Shaping a nanobody against a Streptomyces DUF7716 protein

The target is a DUF7716 domain-containing protein from Streptomyces, possibly just one domain of it: MTLESVLRSINEIDDELIIYVPQAGHLSLASNVELLSLASVENVDPNLRYLLEVQLAKDVIETWSEWRNGTVPTVEEMFAAISYYAEWDSYIPVES

The starting nanobody is: EVQLVESGGGLVQAGGSLRLSCVASGITRSGYLMAWYRQPPGNERDWVATISRFFFKYADSVKGRFTVSRDNAKNTLYLQMNSLEPEDTATYYCWDVINRIWGQGTLVTVSS

Backbone model:
């Protein structure tokens, strides 16, 4: 499955799963992702890396919308928000 | 690079309590995704508990007896172990899920 498909359906995905992405290459909406349980994360393929927990990704998307008066993000805006959070451990700021 | 150091292990009688600590050093992120595992003598490593920003999860065998917690200011993960049983005897390891780093372990021995 792709990161794009995960983001479009994020609210239907189990909160307790973790999003893993390819270790190599640039992260994009086309990146293949794996959704893994916390009970199995010690055996994750070394070619994958942690991106975010699903619940954290939902929180990031919700916060993006709340800070912008309830605006519904496009998938590109979701990607920017979660990519920023994954890199900076903080919510992407509203441009002033 | 992250390094993990466990402490607090020792010998305790059944019914007793211990508190384990896992101190992380290096570059850290708020909301660490961390877990406790244990390896009984001569056996495979078993999952004990996980803590994240949003939830705690426990193996069925420790629910109600063990509590995981974290002090982000000290970069320290805790495992409070109550009502210890001889079957809890193991080397306990902390695991940083994000960085895939094990600590060296701390031995807990529960005597009857």
């Amino acid at each position: 499955m792709t990161l794009e498909s995960v983001l479009r359906s994020i609210n239907e995905i189990d909160d307790e799963l973790i999003i893993y992405v390819p270790q190599a290459g640039h992260l994009s909406l086309a990146s293949n992702v794996e959704l893994l349980s916390l009970a199995s994360v010690e055996n994750v393929d070394p070619n994958l890396r942690y991106l975010l927990e699903v619940q954290l990704a939902k929180d990031v998307i919700e916060t993006w919308s709340e800070w912008r008066n309830g605006t519904v993000p496009t998938v590109e805006e979701m990607f920017a928000a979660i990519s920023y959070y994954a890199e900076w451990d903080s919510y992407i700021p509203v441009e002033s | 690079e992250v390094q993990l150091v466990e402490s607090g292990g020792g010998l305790v009688q059944a019914g007793g309590s211990l508190r384990l600590s896992c101190v992380a050093s290096g570059i850290t992120r708020s909301g660490y995704l961390m877990a406790w595992y244990r390896q009984p003598p001569g056996n495979e490593r078993d999952w004990v508990a996980t803590i994240s920003r949003f939830f705690f999860k426990y193996a069925d065998s420790v629910k109600g007896r063990f509590t995981v917690s974290r002090d982000n200011a000290k970069n320290t993960l805790y495992l409070q172990m109550n009502s210890l049983e001889p079957e809890d005897t193991a080397t306990y390891y902390c695991w940083d899920v994000i960085n895939r780093i094990w600590g060296q372990g701390t031995l807990v021995t529960v005597s009857s």

The site spans the target's helix residues Q55, L56, D59 and Y85, strand residues Y50 and E53, and loops rich in acids such as E16, E42 and D89. Numbering runs sequentially along each chain, without an antibody scheme. All changes are in the binder, and each variant is compared with the baseline, the best design so far. Every structure and every verdict on binding comes from computation, not measurement.

1. What does R29M+R53Y+R100L do to the starting design? It is expected to hurt badly. R53 in CDR2 hydrogen-bonds to target Y85, and R100 in CDR3 to the backbone of target D45 and L48, while R29 in CDR1 only grazes the target. The variant cannot be placed reliably, perhaps because losing these positive charges suits an acidic surface poorly.

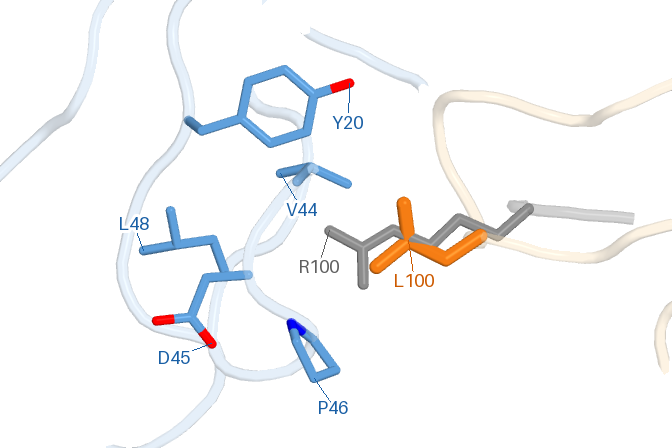
R100L near target V44, D45 and L48, with the old side chain gray, the new one orange and target residues blue. The close-ups each come from a single predicted structure, whose polar contacts are dashed; the text goes by what most predictions agree on, which may be fewer bonds.

2. How about S30D+S52R? The pair is predicted to be very harmful, and no dependable complex emerges. S30 hydrogen-bonds to target D89, which an aspartate would probably repel. S52 lies just beside target E53, where arginine offers the opposite charge but may lack room.

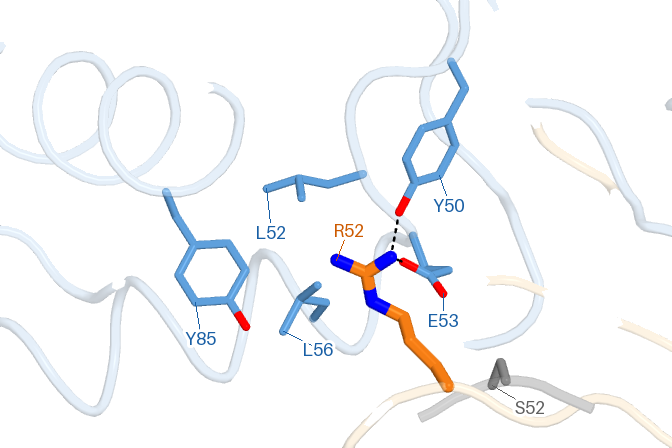
S52R near target Y50, E53 and L56.

3. What follows from L33P+F54Y? This variant is expected to help and becomes the baseline. P33 in CDR1 keeps leucine's contacts with target I18, Y50 and E53. Y54 in CDR2 still lies against target Q55, L56 and D59, and its hydroxyl adds a hydrogen bond to D59. That bond is a plausible source of the gain, though proline may also contribute by stiffening its loop.

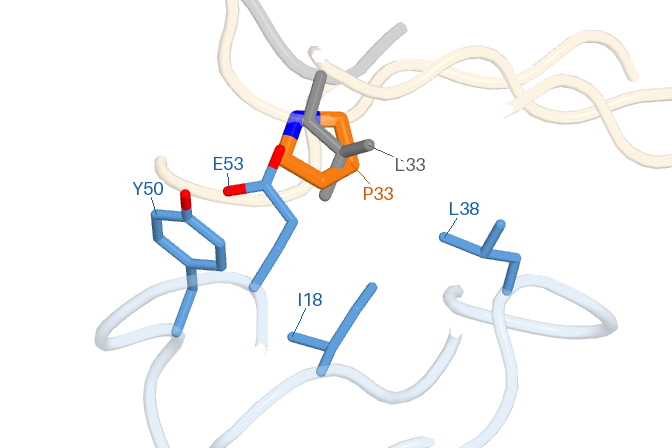
L33P beside target I18, Y50 and E53.

4. Where does G31H+I98W lead? The prediction is that it is harmful, so the baseline stays. Glycine hardly reaches the target, whereas H31 meets target Y50, L56 and Y85 and hydrogen-bonds to D89. W98 in CDR3 rests on target Y50 as isoleucine does. P33 loses target I18, but the contacts give no clear reason for the decline.

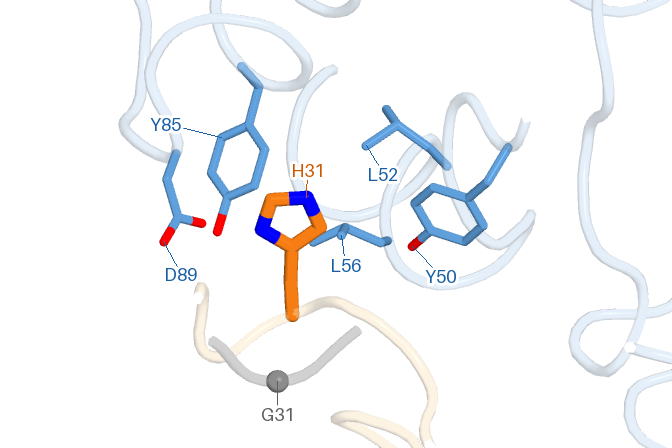
G31H among target Y50, L56, Y85 and D89.

5. What is the effect of Y32R+P33V+V97I? Expect it to hurt. R32 in CDR1 keeps tyrosine's contact with target Y50 and adds a salt bridge to target D89. However, V33 loses target I18, and I97 in CDR3 loses target Y50. The new charge pair may not repay the poorer nonpolar fit.

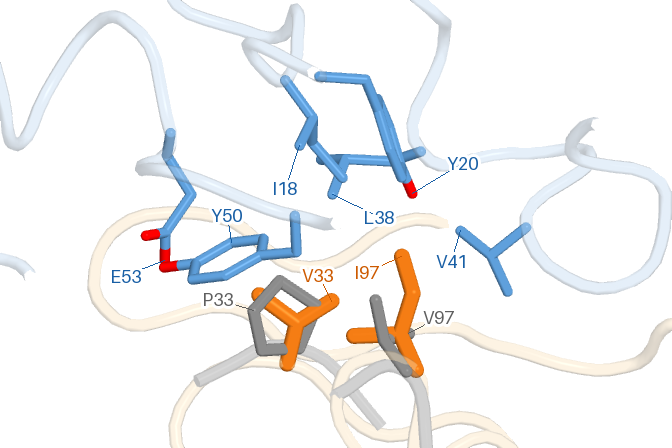
V97I and P33V near target I18, Y20, V41 and Y50.

6. How does R29Y+S52G+Y54S fare? It is predicted to be severely harmful, with no trustworthy binding arrangement. Tyrosine removes a positive charge at the edge of the site, glycine removes the side chain touching target E53, and serine is probably too short to replace Y54 along the target's Q55–D59 helix.

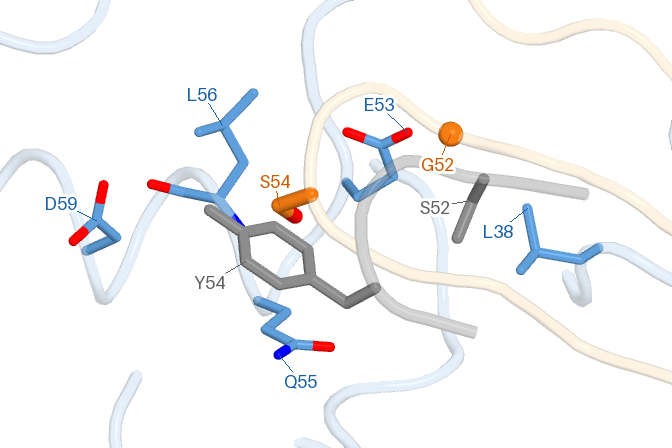
Y54S and S52G near target E53, Q55, L56 and D59.

7. And P33L+Y54A+W95H? These changes are expected to hurt. L33 retains only target I18, and A54 gives up target L56 and D59 while meeting E53. H95 hydrogen-bonds to target E42 but lacks tryptophan's packing against V41 and E42. The binder shifts, and its framework residues Y37 and W47 lose contacts, suggesting that the large rings help seat it.

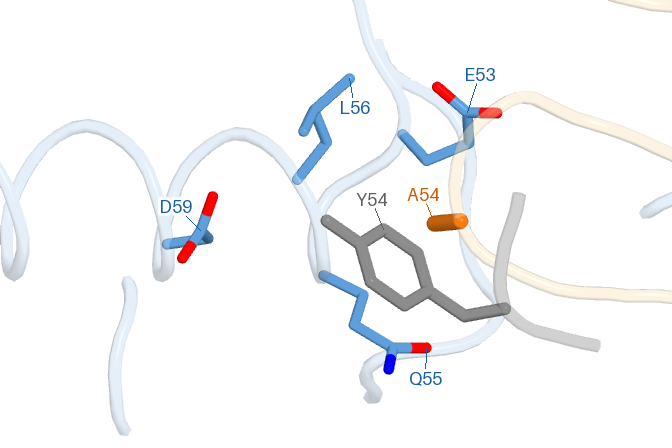
Y54A beside target E53, Q55, L56 and D59.

8. What comes of G31Q+Y54L+F55K? Harm is predicted. Q31 merely brushes target D89, and L54 covers the same helix residues as tyrosine without the bond to target D59. K55 in CDR2 trades phenylalanine's packing against target D15 and E16 for a salt bridge to E16. Binder Y32 and V97 also leave target Y50, so the bridge may not cover the losses.

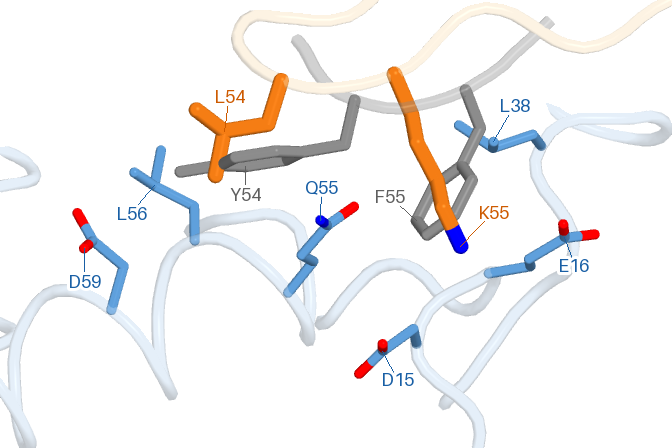
F55K and Y54L near target D15, E16, Q55 and D59.

9. How does G31A+F55L compare? The pair is expected to hurt. A31 finds no lasting partner, while L55 keeps phenylalanine's contacts with target D15, E16 and Q55 and adds L38. Binder Y32 and P33 lose target Y50 and I18 respectively, which may reflect a disturbed CDR1, although hydrogen bonds are gained elsewhere.

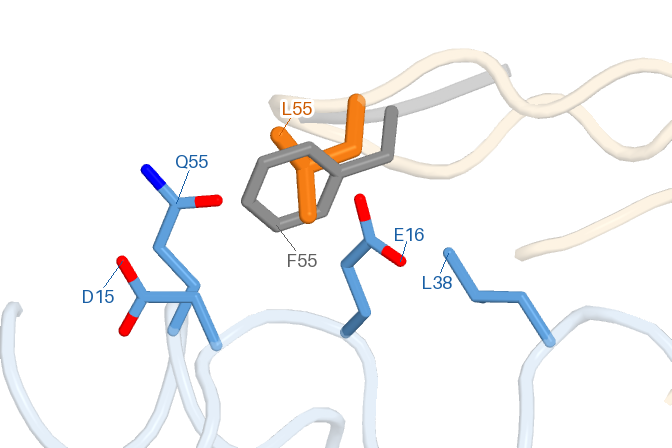
F55L beside target D15, E16, L38 and Q55.

10. What happens with S30A+S52N? This variant is predicted to be harmful. Alanine has no hydroxyl to offer target D89, though S30 is only loosely near it in this baseline. N52 touches target E53 as serine does. Binder Y32 and P33 again lose their nonpolar partners, and R53 loses a backbone bond to target E53, so the cost may be indirect.

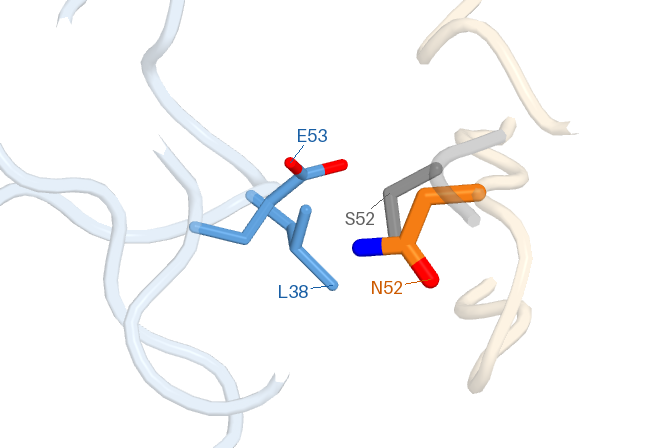
S52N near target L38 and E53.

11. What does R29K+F55H bring? It is expected to help, and both changes enter the baseline. Where arginine only skims the surface, K29 hydrogen-bonds to the backbone of target A86 and lies against D89. H55 keeps a ring against target D15 and E16 and adds hydrogen bonds to the D15 backbone and Q55. A polar ring seems to suit this polar patch, but the changes share the credit.

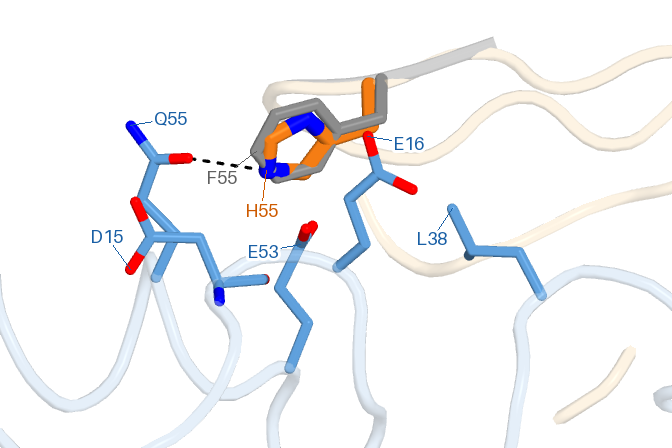
F55H beside target D15, E16 and Q55.

12. What about G31F+Y32P+S52T? The trio is predicted to be helpful and is carried forward as the baseline. T52 exchanges serine's hydrogen bond to target E53 for packing against E53 and L38, plausibly through its extra methyl group. F31 scarcely meets the target, and P32 gives up target Y50. Contacts explain little here, and any benefit from those two may lie in loop shape.

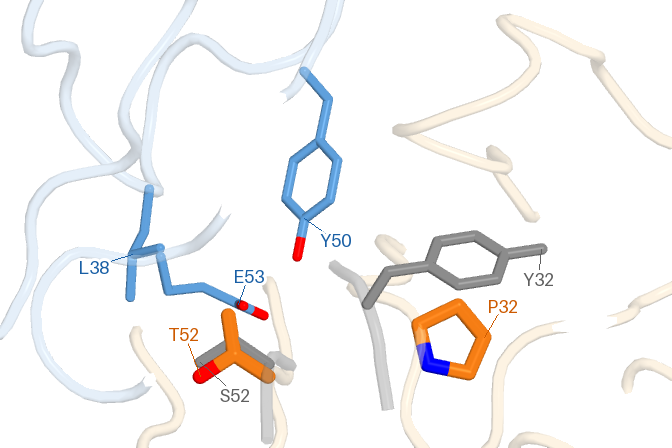
S52T and Y32P near target L38, Y50 and E53.

13. How does the binder take S30F+R53W+Y54F? It is expected to suffer great harm. F30 keeps the backbone bond to target D89 but loses the side-chain one. W53 gives up arginine's contact with target L56 and its bond to Y85, and F54 cannot hydrogen-bond to target D59. Each change removes a hydrogen bond, which likely explains the drop.

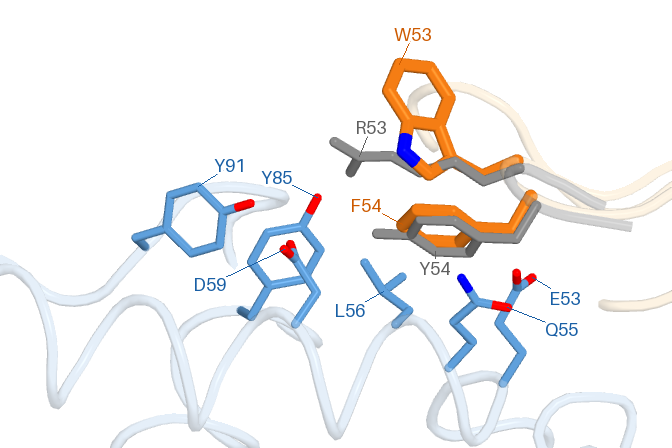
Y54F and R53W near target L56, D59 and Y85.

14. What results from K29V+S30Y+R53L? This set is expected to hurt greatly. V29 loses the bond to the backbone of target A86, and Y30 holds target D89 only through its own backbone. L53 makes a backbone bond to target E53 but leaves L56 and Y85. Long, positive side chains appear better at reaching this region.

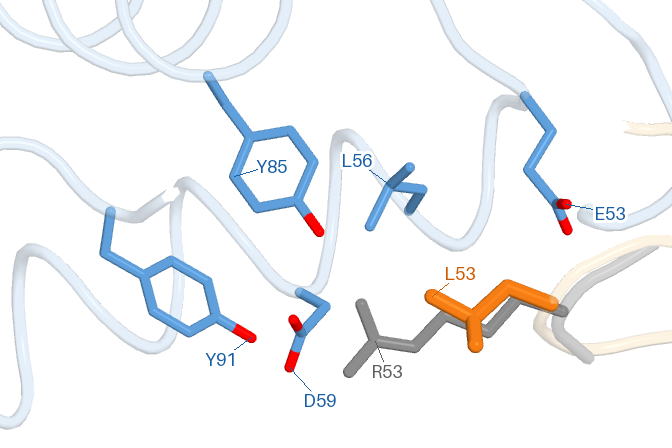
R53L near target E53, L56 and Y85.

15. What is the outcome of K29M+T52I? It is predicted to be highly harmful, leaving the binder's position uncertain. Methionine lacks the amine that K29 can offer the backbone of target A86. Isoleucine replaces threonine's hydroxyl with nonpolar bulk beside charged target E53. Either could be responsible.

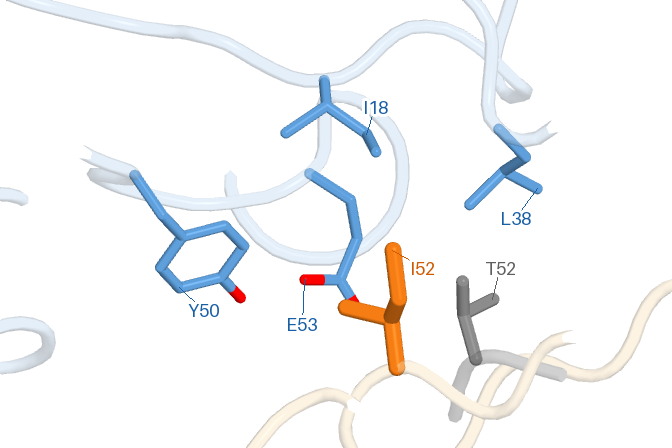
T52I near target L38, Y50 and E53.

16. Where does T50L+Y54N leave the design? It is expected to hurt a great deal. L50 in CDR2 still touches target L38 but loses threonine's hydrogen bond to its backbone. N54 hardly reaches target Q55, L56 or D59, suggesting that polarity cannot substitute for tyrosine's size.

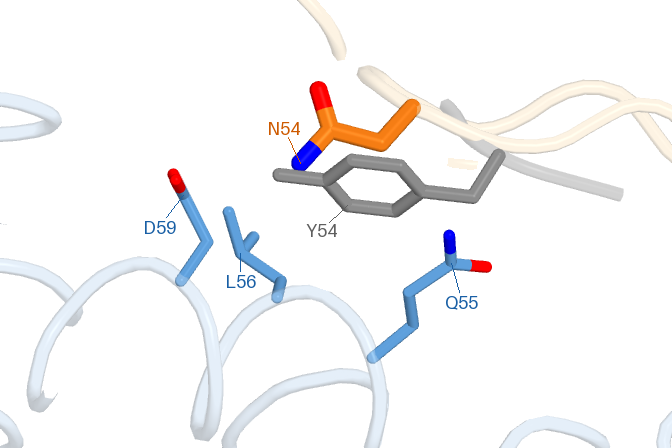
Y54N beside target Q55, L56 and D59.

The best design is variant 12, which carries R29K+G31F+Y32P+L33P+S52T+F54Y+F55H. It is predicted to bind far better than the start, with a confidently modelled interface: EVQLVESGGGLVQAGGSLRLSCVASGITKSFPPMAWYRQPPGNERDWVATITRYHFKYADSVKGRFTVSRDNAKNTLYLQMNSLEPEDTATYYCWDVINRIWGQGTLVTVSS

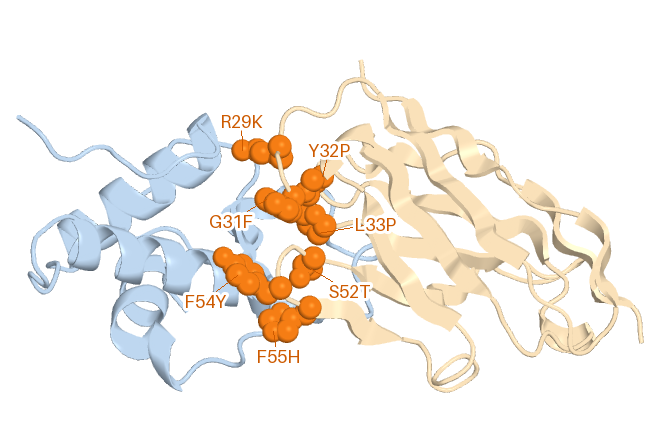
The final complex, with the target pale blue, the binder pale orange and side chains that differ from the start as orange spheres.

What does this target want? Since changes always come in groups, these preferences are inferences. In CDR2, the predictions favor tyrosine at 54 to cover the target's Q55–D59 helix and bond to D59, arginine at 53 for target Y85, and histidine at 55 against target D15 and E16. Small hydroxyl-bearing threonines suit 50 and 52 beside target L38, and K57 pairs with target E16. In CDR1, they favor lysine at 29 and serine at 30 near target A86 and D89, with proline at 33 against target Y50.

The remaining contacts come from the starting design. Binder Y37, W95, V97 and W102 supply aromatic and nonpolar surface around target V41 and E42, I98 meets target Y50, and R100 bonds to the target backbone at V44, D45 and L48. The predictions disfavor neutral replacements at 29 and 53, an acid at 30, long or bulky side chains at 50 and 52, and loss of the ring or hydroxyl at 54. A new salt bridge is not enough to make a variant better when packing is lost around it.